Designing a minibinder for chloroplast ribosomal protein 3

A site that mixes aromatic, aliphatic and charged side chains poses a chemical problem: a binder must cover nonpolar surface while compensating any polar group it takes out of water. Here that mixture is spread over the strands, loops and helices of the chloroplastic 30S ribosomal protein 3 from Euglenaceae.

Target sequence: METNFIILRFLWLEKSIAVSLDYSVENNSFPLTEYYFWPQSDAWDDIRIFLENSTWITQSESIYLLNTLTEVINYWQDKNEHDLKNLENAIKLFTRVRFVNS

Starting binder, 69 residues: ERRPLTKEDFEELARAGEEYEELEQQLIEAFNRGDESSPPAPAEAAQPIVQKLQEIFQRAGARLRLRRR

Modelled complex:
Amino acid sequence: METNFIILRFLWLEKSIAVSLDYSVENNSFPLTEYYFWPQSDAWDDIRIFLENSTWITQSESIYLLNTLTEVINYWQDKNEHDLKNLENAIKLFTRVRFVNS
Amino acid sequence: ERRPLTKEDFEELARAGEEYEELEQQLIEAFNRGDESSPPAPAEAAQPIVQKLQEIFQRAGARLRLRRR
Repeated sequence: METNFIILRFLWLEKSIAVSLDYSVENNSFPLTEYYFWPQSDAWDDIRIFLENSTWITQSESIYLLNTLTEVINYWQDKNEHDLKNLENAIKLFTRVRFVNS
Repeated sequence: ERRPLTKEDFEELARAGEEYEELEQQLIEAFNRGDESSPPAPAEAAQPIVQKLQEIFQRAGARLRLRRR
């Protein structure tokens, strides 16, 4: 069964959480954006702008992705440390996203 | 009039994706070394690749859909 979907991809770092969008198709994955680094830049707004400019992505899909992005950023920001243990917990909680440095 | 992605579009995407993955690994290695005094070169170098990928999707007018139930 082939599925096409858009998924958030994260780098879990000590001073940042970086986010990119991936397009997955036929066992291939393609980055749709560069990595945007939170909080050094407003990564949430950068992803929002990309989604709004991408007419081939539905509004329902965009809302789902932005809500998920908010959840992950808040989770990362609420941690005192961003070590491997907290990354492992994030992976278990957010099964609908991808963490590259896991 | 929009059209779906062609075989050539997917081949171009695959090539660009491989280049991006190498830059991504370099970025991760730079952060692991703590090289944060300036913007990491792999992140800056990735922008033209990402722009090309976006242009392919927008030009082809592909109708991408979330997973069907």

All structures here, and all verdicts on whether a change strengthens, weakens or maintains binding, come from computation rather than measurement. Each step modifies the reference, meaning the best design so far, and is compared with it.

1. What does Leu53→Phe, in the binder's second helix, do to the starting design? Affinity is expected to stay about the same. The binder cannot be placed reliably on the target with either side chain, so there are no contacts to interpret. The starting design remains the reference.

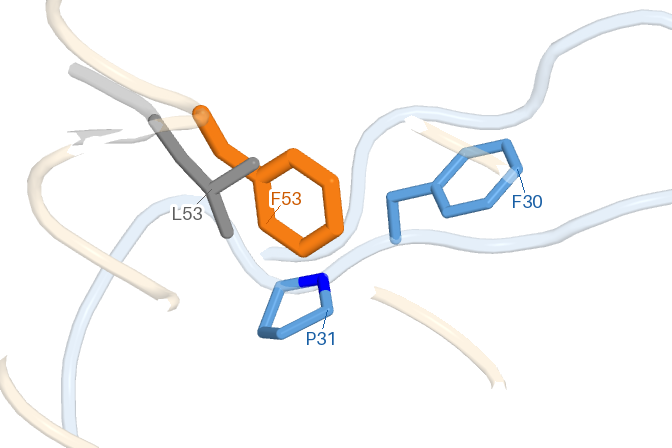
Binder Leu53→Phe, with the old side chain in gray, the new one in orange, and target Phe30 and Pro31 in blue. These views use one predicted model apiece and draw its polar contacts as dashes; the description keeps to bonds found in a majority of the models.

2. How does the binder fare with Arg3→Ile in its N-terminal loop? This change is expected to enhance affinity. A previously uncertain binding position becomes well defined, with Ile3 lying against target Tyr23 and Trp56. A branched hydrocarbon plausibly suits these aromatic rings better than a long, charged side chain that is costly to bury. Ile3 is carried forward.

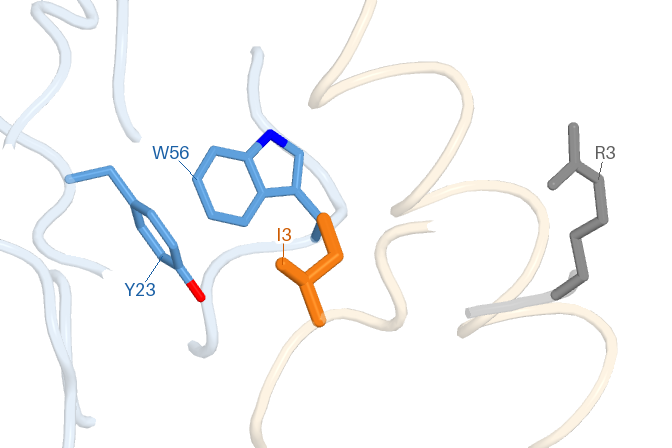
Arg3→Ile beside target Tyr23 and Trp56, with the old binder overlaid on the new pose.

3. What follows from pairing Arg2→Lys in that loop with Leu53→Met in the second helix? Predicted affinity is essentially unchanged. Binder position 2 still rests on target Phe5, and position 53 on target Pro31, as might be anticipated when one keeps its charge and the other stays nonpolar. Binder Glu36 gains a salt bridge to target Lys15 without evident net benefit, and the reference stands.

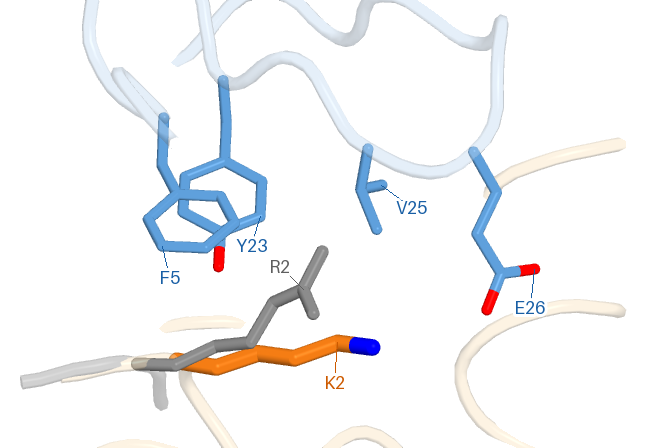
Arg2→Lys with target Phe5, Tyr23, Val25 and Glu26.

4. What is the effect of Glu1→Met at the N-terminus together with Phe57→Trp in the second helix? The pair is expected to hurt binding. In the reference, binder Glu1 sits near the like charge of target Glu61, while Phe57 nestles among target Tyr23, Leu32 and Trp56. The variant no longer has a dependable placement. Removing a repulsion ought to be favorable, so suspicion falls on the bulkier tryptophan, although its effect is not isolated. Neither change is kept.

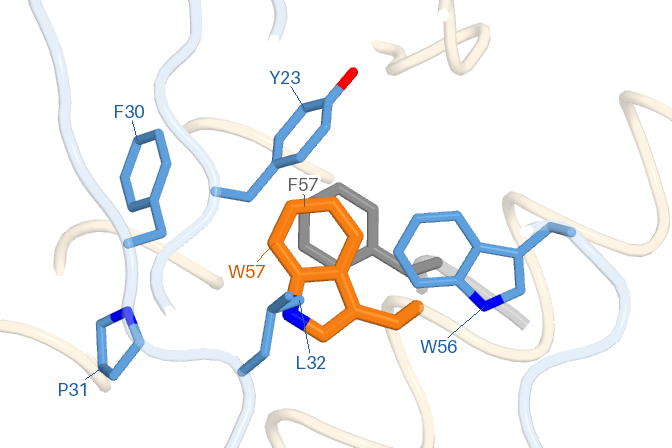
Phe57→Trp among target Tyr23, Phe30, Pro31, Leu32 and Trp56.

5. Suppose Arg2→His is combined with Gly17→Lys in the first helix: what happens? Together they are expected to help. Gly17 has no lasting contact with the target, whereas Lys17 lies along target Ser29 and Phe30 and hydrogen-bonds to the Ser29 backbone. Binder position 2 gives up target Phe5 and only grazes Asn4, and binder Leu27 picks up target Phe37. Lysine, with a hydrocarbon stem for packing and an amine for hydrogen bonding, offers a plausible explanation, but the credit belongs to the pair. Both enter the reference.

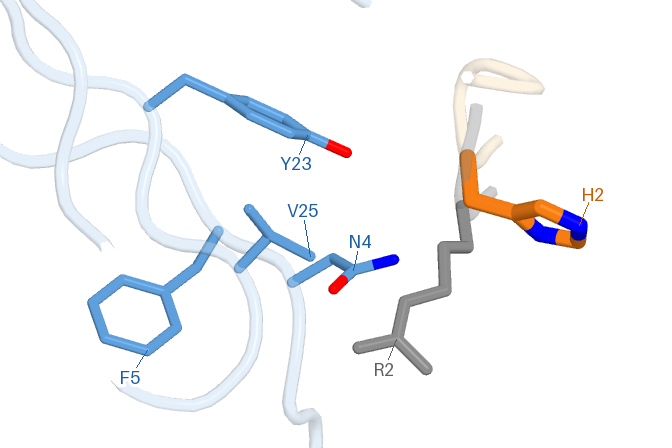
Arg2→His with target Asn4, Phe5, Tyr23 and Val25.

6. How does the design respond to Ala14→Pro and Ile28→Leu, both in the first helix? These changes are expected to reduce affinity. Position 14 only brushes target Phe30 either way, and Leu28 keeps target Leu11 but lacks the isoleucine's contact with Ser102. Binder Leu27 leaves target Phe37, though His2 gains packing with target Phe5 and Ile3 a backbone hydrogen bond to target Tyr23. Proline cannot donate a helical hydrogen bond, so a disturbed helix is one possible cause. Both changes are dropped.

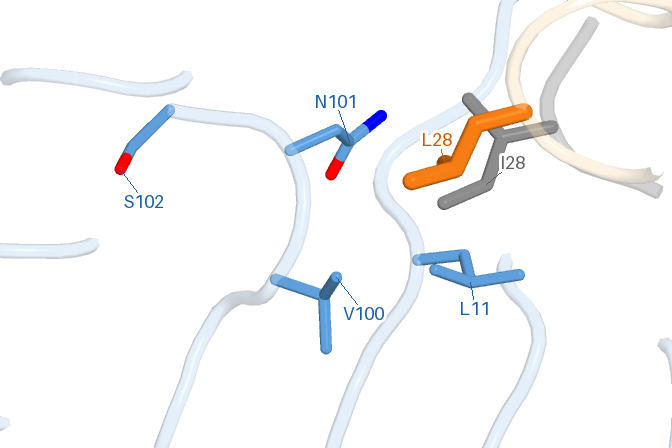
Ile28→Leu near target Leu11, Val100, Asn101 and Ser102.

7. What comes of Phe31→Leu in the first helix and Gln47→Arg in the second? The combination is expected to enhance affinity. Leu31 covers target Leu13 and Phe37 just as the phenylalanine does, while Arg47 turns a hydrogen bond with target Glu34 into a salt bridge. Binder Leu27 loses its contact with target Phe37. Charge pairing may supply the gain, though a better fit of leucine could also contribute. Both changes are retained.

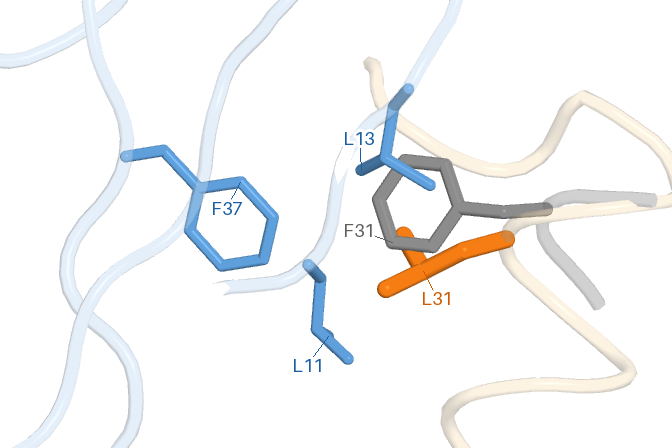
Phe31→Leu with target Leu11, Leu13 and Phe37.

8. What if the first helix takes Leu13→Gln and Glu24→Tyr? This is expected to hurt badly. In the reference, binder Leu13 leans on target Phe30, and Glu24 forms a salt bridge with target Arg9 while hydrogen-bonding to and lying against Tyr35. With the changes, the binder's position becomes uncertain. Tyrosine cannot replace the negative charge, and glutamine is a more polar neighbor for a phenyl ring, so either or both may be responsible. The reference stays.

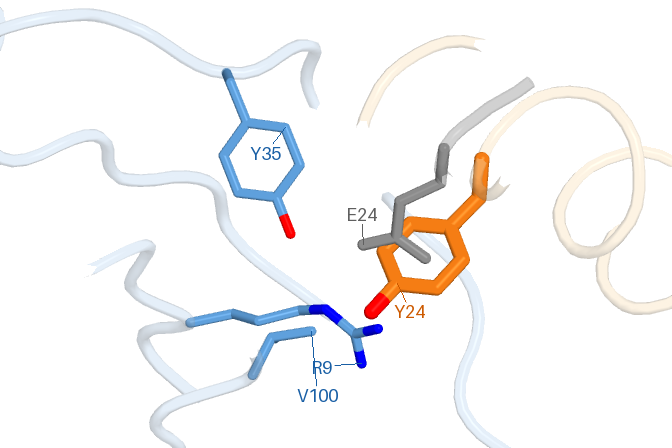
Glu24→Tyr with target Arg9, Tyr35 and Val100, the variant superimposed on the earlier design's pose.

9. Where do Lys17→Tyr and Leu31→Trp, again in the first helix, leave the design? They are expected to reduce affinity sharply. Tyr17 meets target Phe30 and Pro31 but forfeits the lysine's hydrogen bond to Ser29. Trp31 holds target Leu13 and loses Phe37. Elsewhere, binder Ile28 comes off target Leu11, while Gln54 gains target Leu32. The pattern suggests that the larger rings shift how the helices sit, and the variant is set aside.

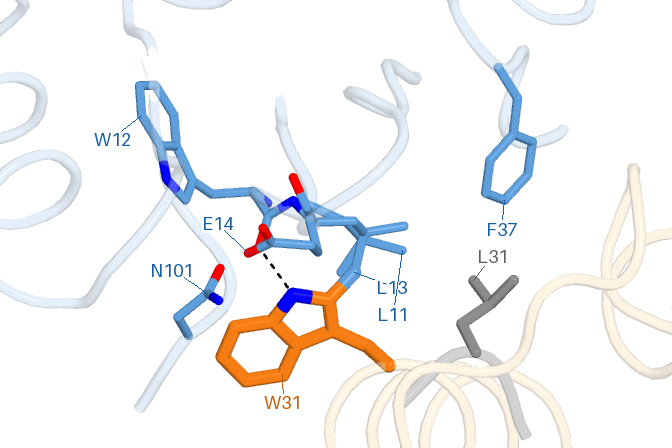
Leu31→Trp amid target Leu11, Trp12, Leu13, Glu14, Phe37 and Asn101.

10. How do Phe10→Met in the first helix and Glu36→Arg in the loop between the helices affect binding? They are expected neither to help nor to hurt appreciably. Met10 takes over the ring's contacts with target Val25 and Phe30, suggesting that nonpolar bulk is enough there. Glu36 only skims target Leu13, Lys15 and Ser16, and Arg36 finds no regular partner, so little appears to be lost. Neither change is adopted.

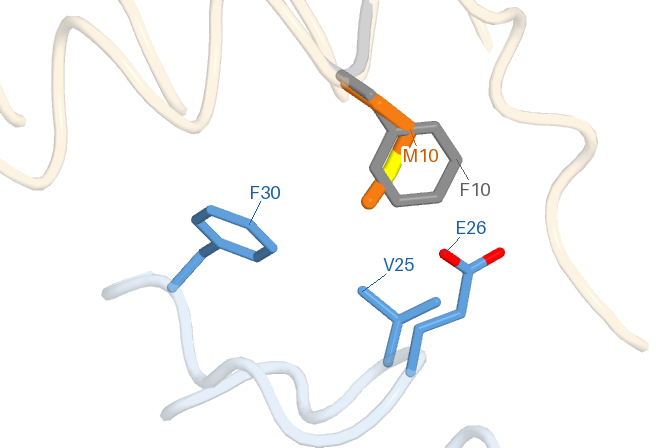
Phe10→Met with target Val25, Glu26 and Phe30.

11. What does Glu36→Gln do by itself? It is expected to preserve affinity. The glutamate's faint contacts disappear, and binder His2 settles against target Phe5. With negative, positive and neutral side chains all faring similarly, charge at this loop position seems to matter little. The reference keeps Glu36.

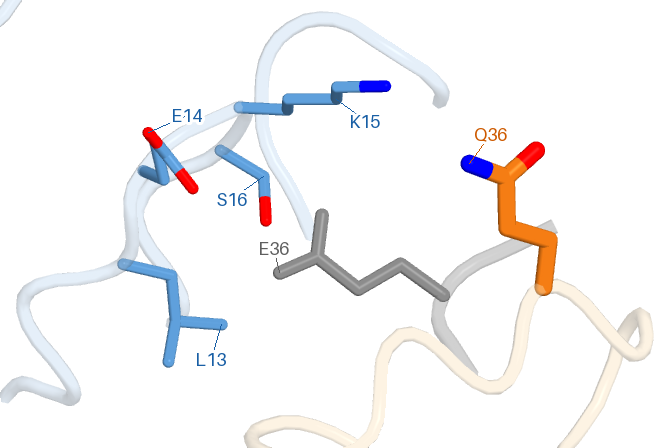
Glu36→Gln with target Leu13, Glu14, Lys15 and Ser16.

12. What results from Glu1→Ser at the N-terminus plus Gly61→Leu in the second helix? Binding is expected to benefit. Binder Glu1 has no consistent partner in the reference, but Ser1 touches target Trp56 and hydrogen-bonds to target Glu61. Binder Leu61 also presses against Trp56, which the glycine hardly reaches. In exchange, binder Gln54 loses target Phe50, and Phe57 loses target Trp56. A neutral hydroxyl probably suits the nearby acid, and leucine offers both nonpolar surface and a greater preference for helices than glycine. Their shares cannot be separated, and both go forward.

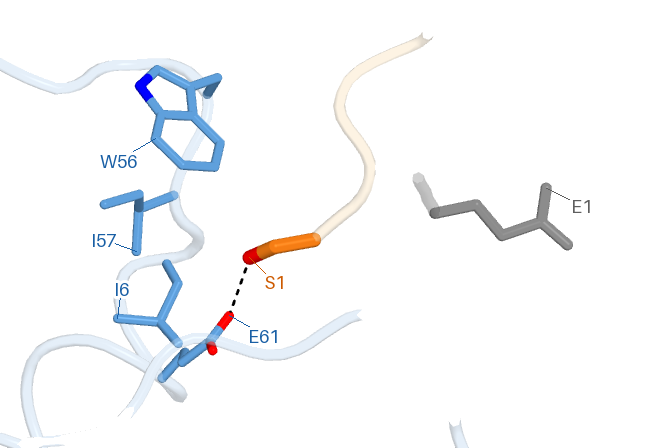
Glu1→Ser with target Ile6, Trp56, Ile57 and Glu61, the old binder overlaid on the new pose.

13. What happens with Leu13→Met and Glu24→Lys in the first helix? This step is expected to reduce affinity greatly. Met13 maintains the contact with target Phe30. Lys24 still lies against target Tyr35 but loses the hydrogen bond, and it puts a positive charge beside target Arg9 in place of the salt bridge. Binder Phe57 also loses target Phe30, while Ile28 gains target Val100. Charge reversal is the likeliest cause and agrees with step 8, although both steps also alter binder position 13. The changes are discarded.

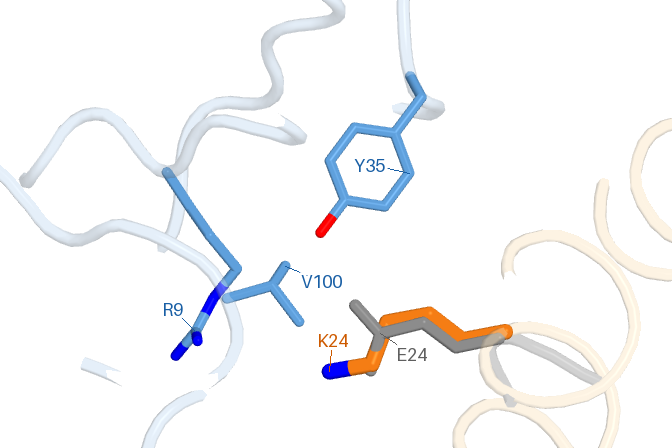
Glu24→Lys with target Arg9, Tyr35 and Val100.

14. How does Leu53→Phe fare in the present reference, alongside Pro40→Asp in the connecting loop? The two are expected to hurt. Phe53 adds target Phe30 to the leucine's contact with Pro31, but binder Leu27 parts from target Tyr35. Position 40 makes no persistent contact before or after. The ring may nudge the helices, or the loop may loosen without proline; the contacts do not settle it. Step 1, lacking a defined complex, cannot decide either. The reference is retained.

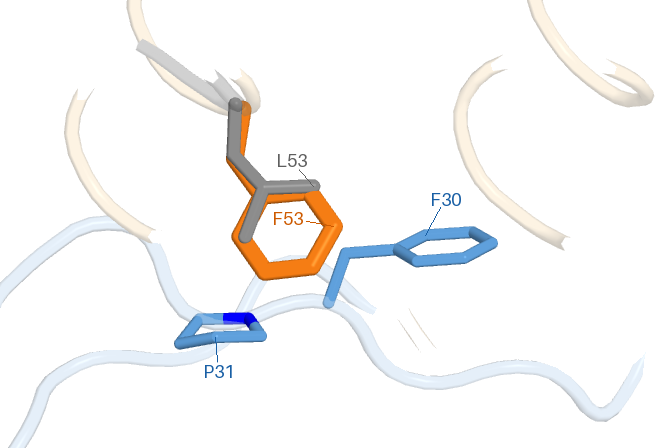
Leu53→Phe beside target Phe30 and Pro31.

15. What is the outcome of Ile28→Val in the first helix with Ala43→Leu in the second? Affinity is expected to hold roughly steady. The shorter Val28 still reaches target Leu11, and Leu43 contacts target Phe37 where alanine has no stable partner. Binder Glu24 also meets target Val100. Added contacts evidently need not improve a prediction, and neither change is taken up.

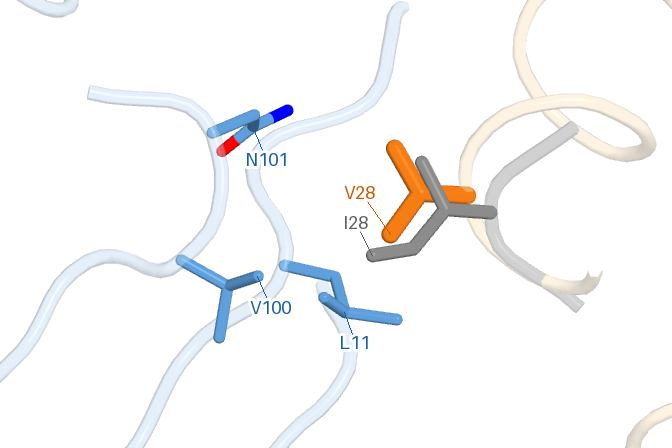
Ile28→Val with target Leu11, Val100 and Asn101.

16. What do Arg47→Tyr and Leu61→Val do in the second helix? They are expected to reduce affinity. Tyr47 rests against target Glu34 but cannot reproduce the arginine's salt bridge. Val61 still touches target Trp56, although binder Ser1 no longer does. The lost charge pair and thinner coverage of the tryptophan could each contribute, and the reference is left as it is.

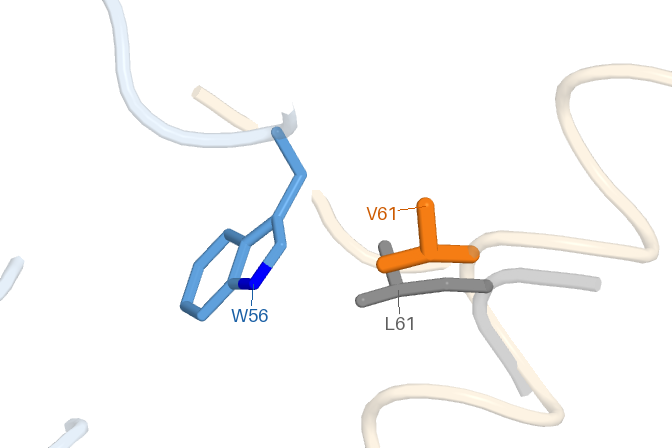
Leu61→Val beside target Trp56.

The best design overall comes from step 12 and is predicted to bind far better than the start, with a confidently modelled interface. It carries Glu1→Ser, Arg2→His, Arg3→Ile, Gly17→Lys, Phe31→Leu, Gln47→Arg and Gly61→Leu.

Final sequence: SHIPLTKEDFEELARAKEEYEELEQQLIEALNRGDESSPPAPAEAARPIVQKLQEIFQRALARLRLRRR

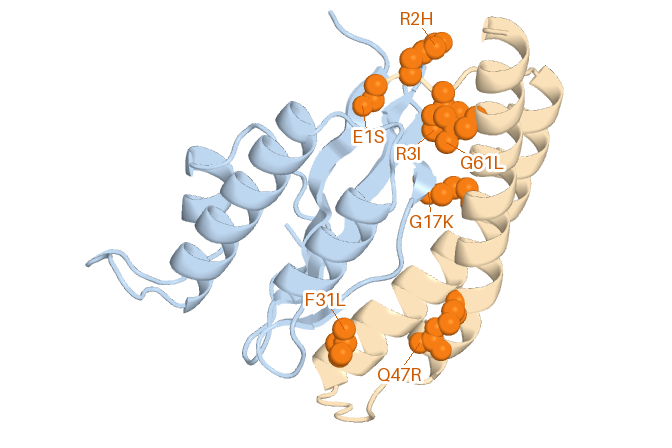
The final complex, with the target in pale blue, the binder in pale orange, and side chains that differ from the start as orange spheres.

Against this target, the predictions favor nonpolar side chains spread across several patches. Binder Ile3, Phe57 and Leu61 cover the region around target Tyr23 and Trp56. Binder Phe10, Leu13, Tyr20 and Leu53 cover target Phe30 and Pro31, while binder Ile28 and Leu31 cover target Leu11, Leu13 and Phe37. Methionine at binder position 10 and valine at 28 appear acceptable.

They also favor matched polar partners: an acid at binder position 24 for target Arg9 and Tyr35, arginine at 47 for target Glu34, lysine at 17 for the backbone of target Ser29, and a small hydroxyl at 1 for target Glu61. Binder Glu36 pairs with target Lys15 in the final model, but seems replaceable in earlier designs.

The predictions argue most strongly against variants that lose the acid at binder position 24 or put large rings at 17 and 31. Designs with proline at 14, tryptophan at 57, aspartate at 40 plus phenylalanine at 53, or tyrosine at 47 plus valine at 61 are also expected to bind less well. Each warning comes from paired changes, so the blame on any single residue remains an inference.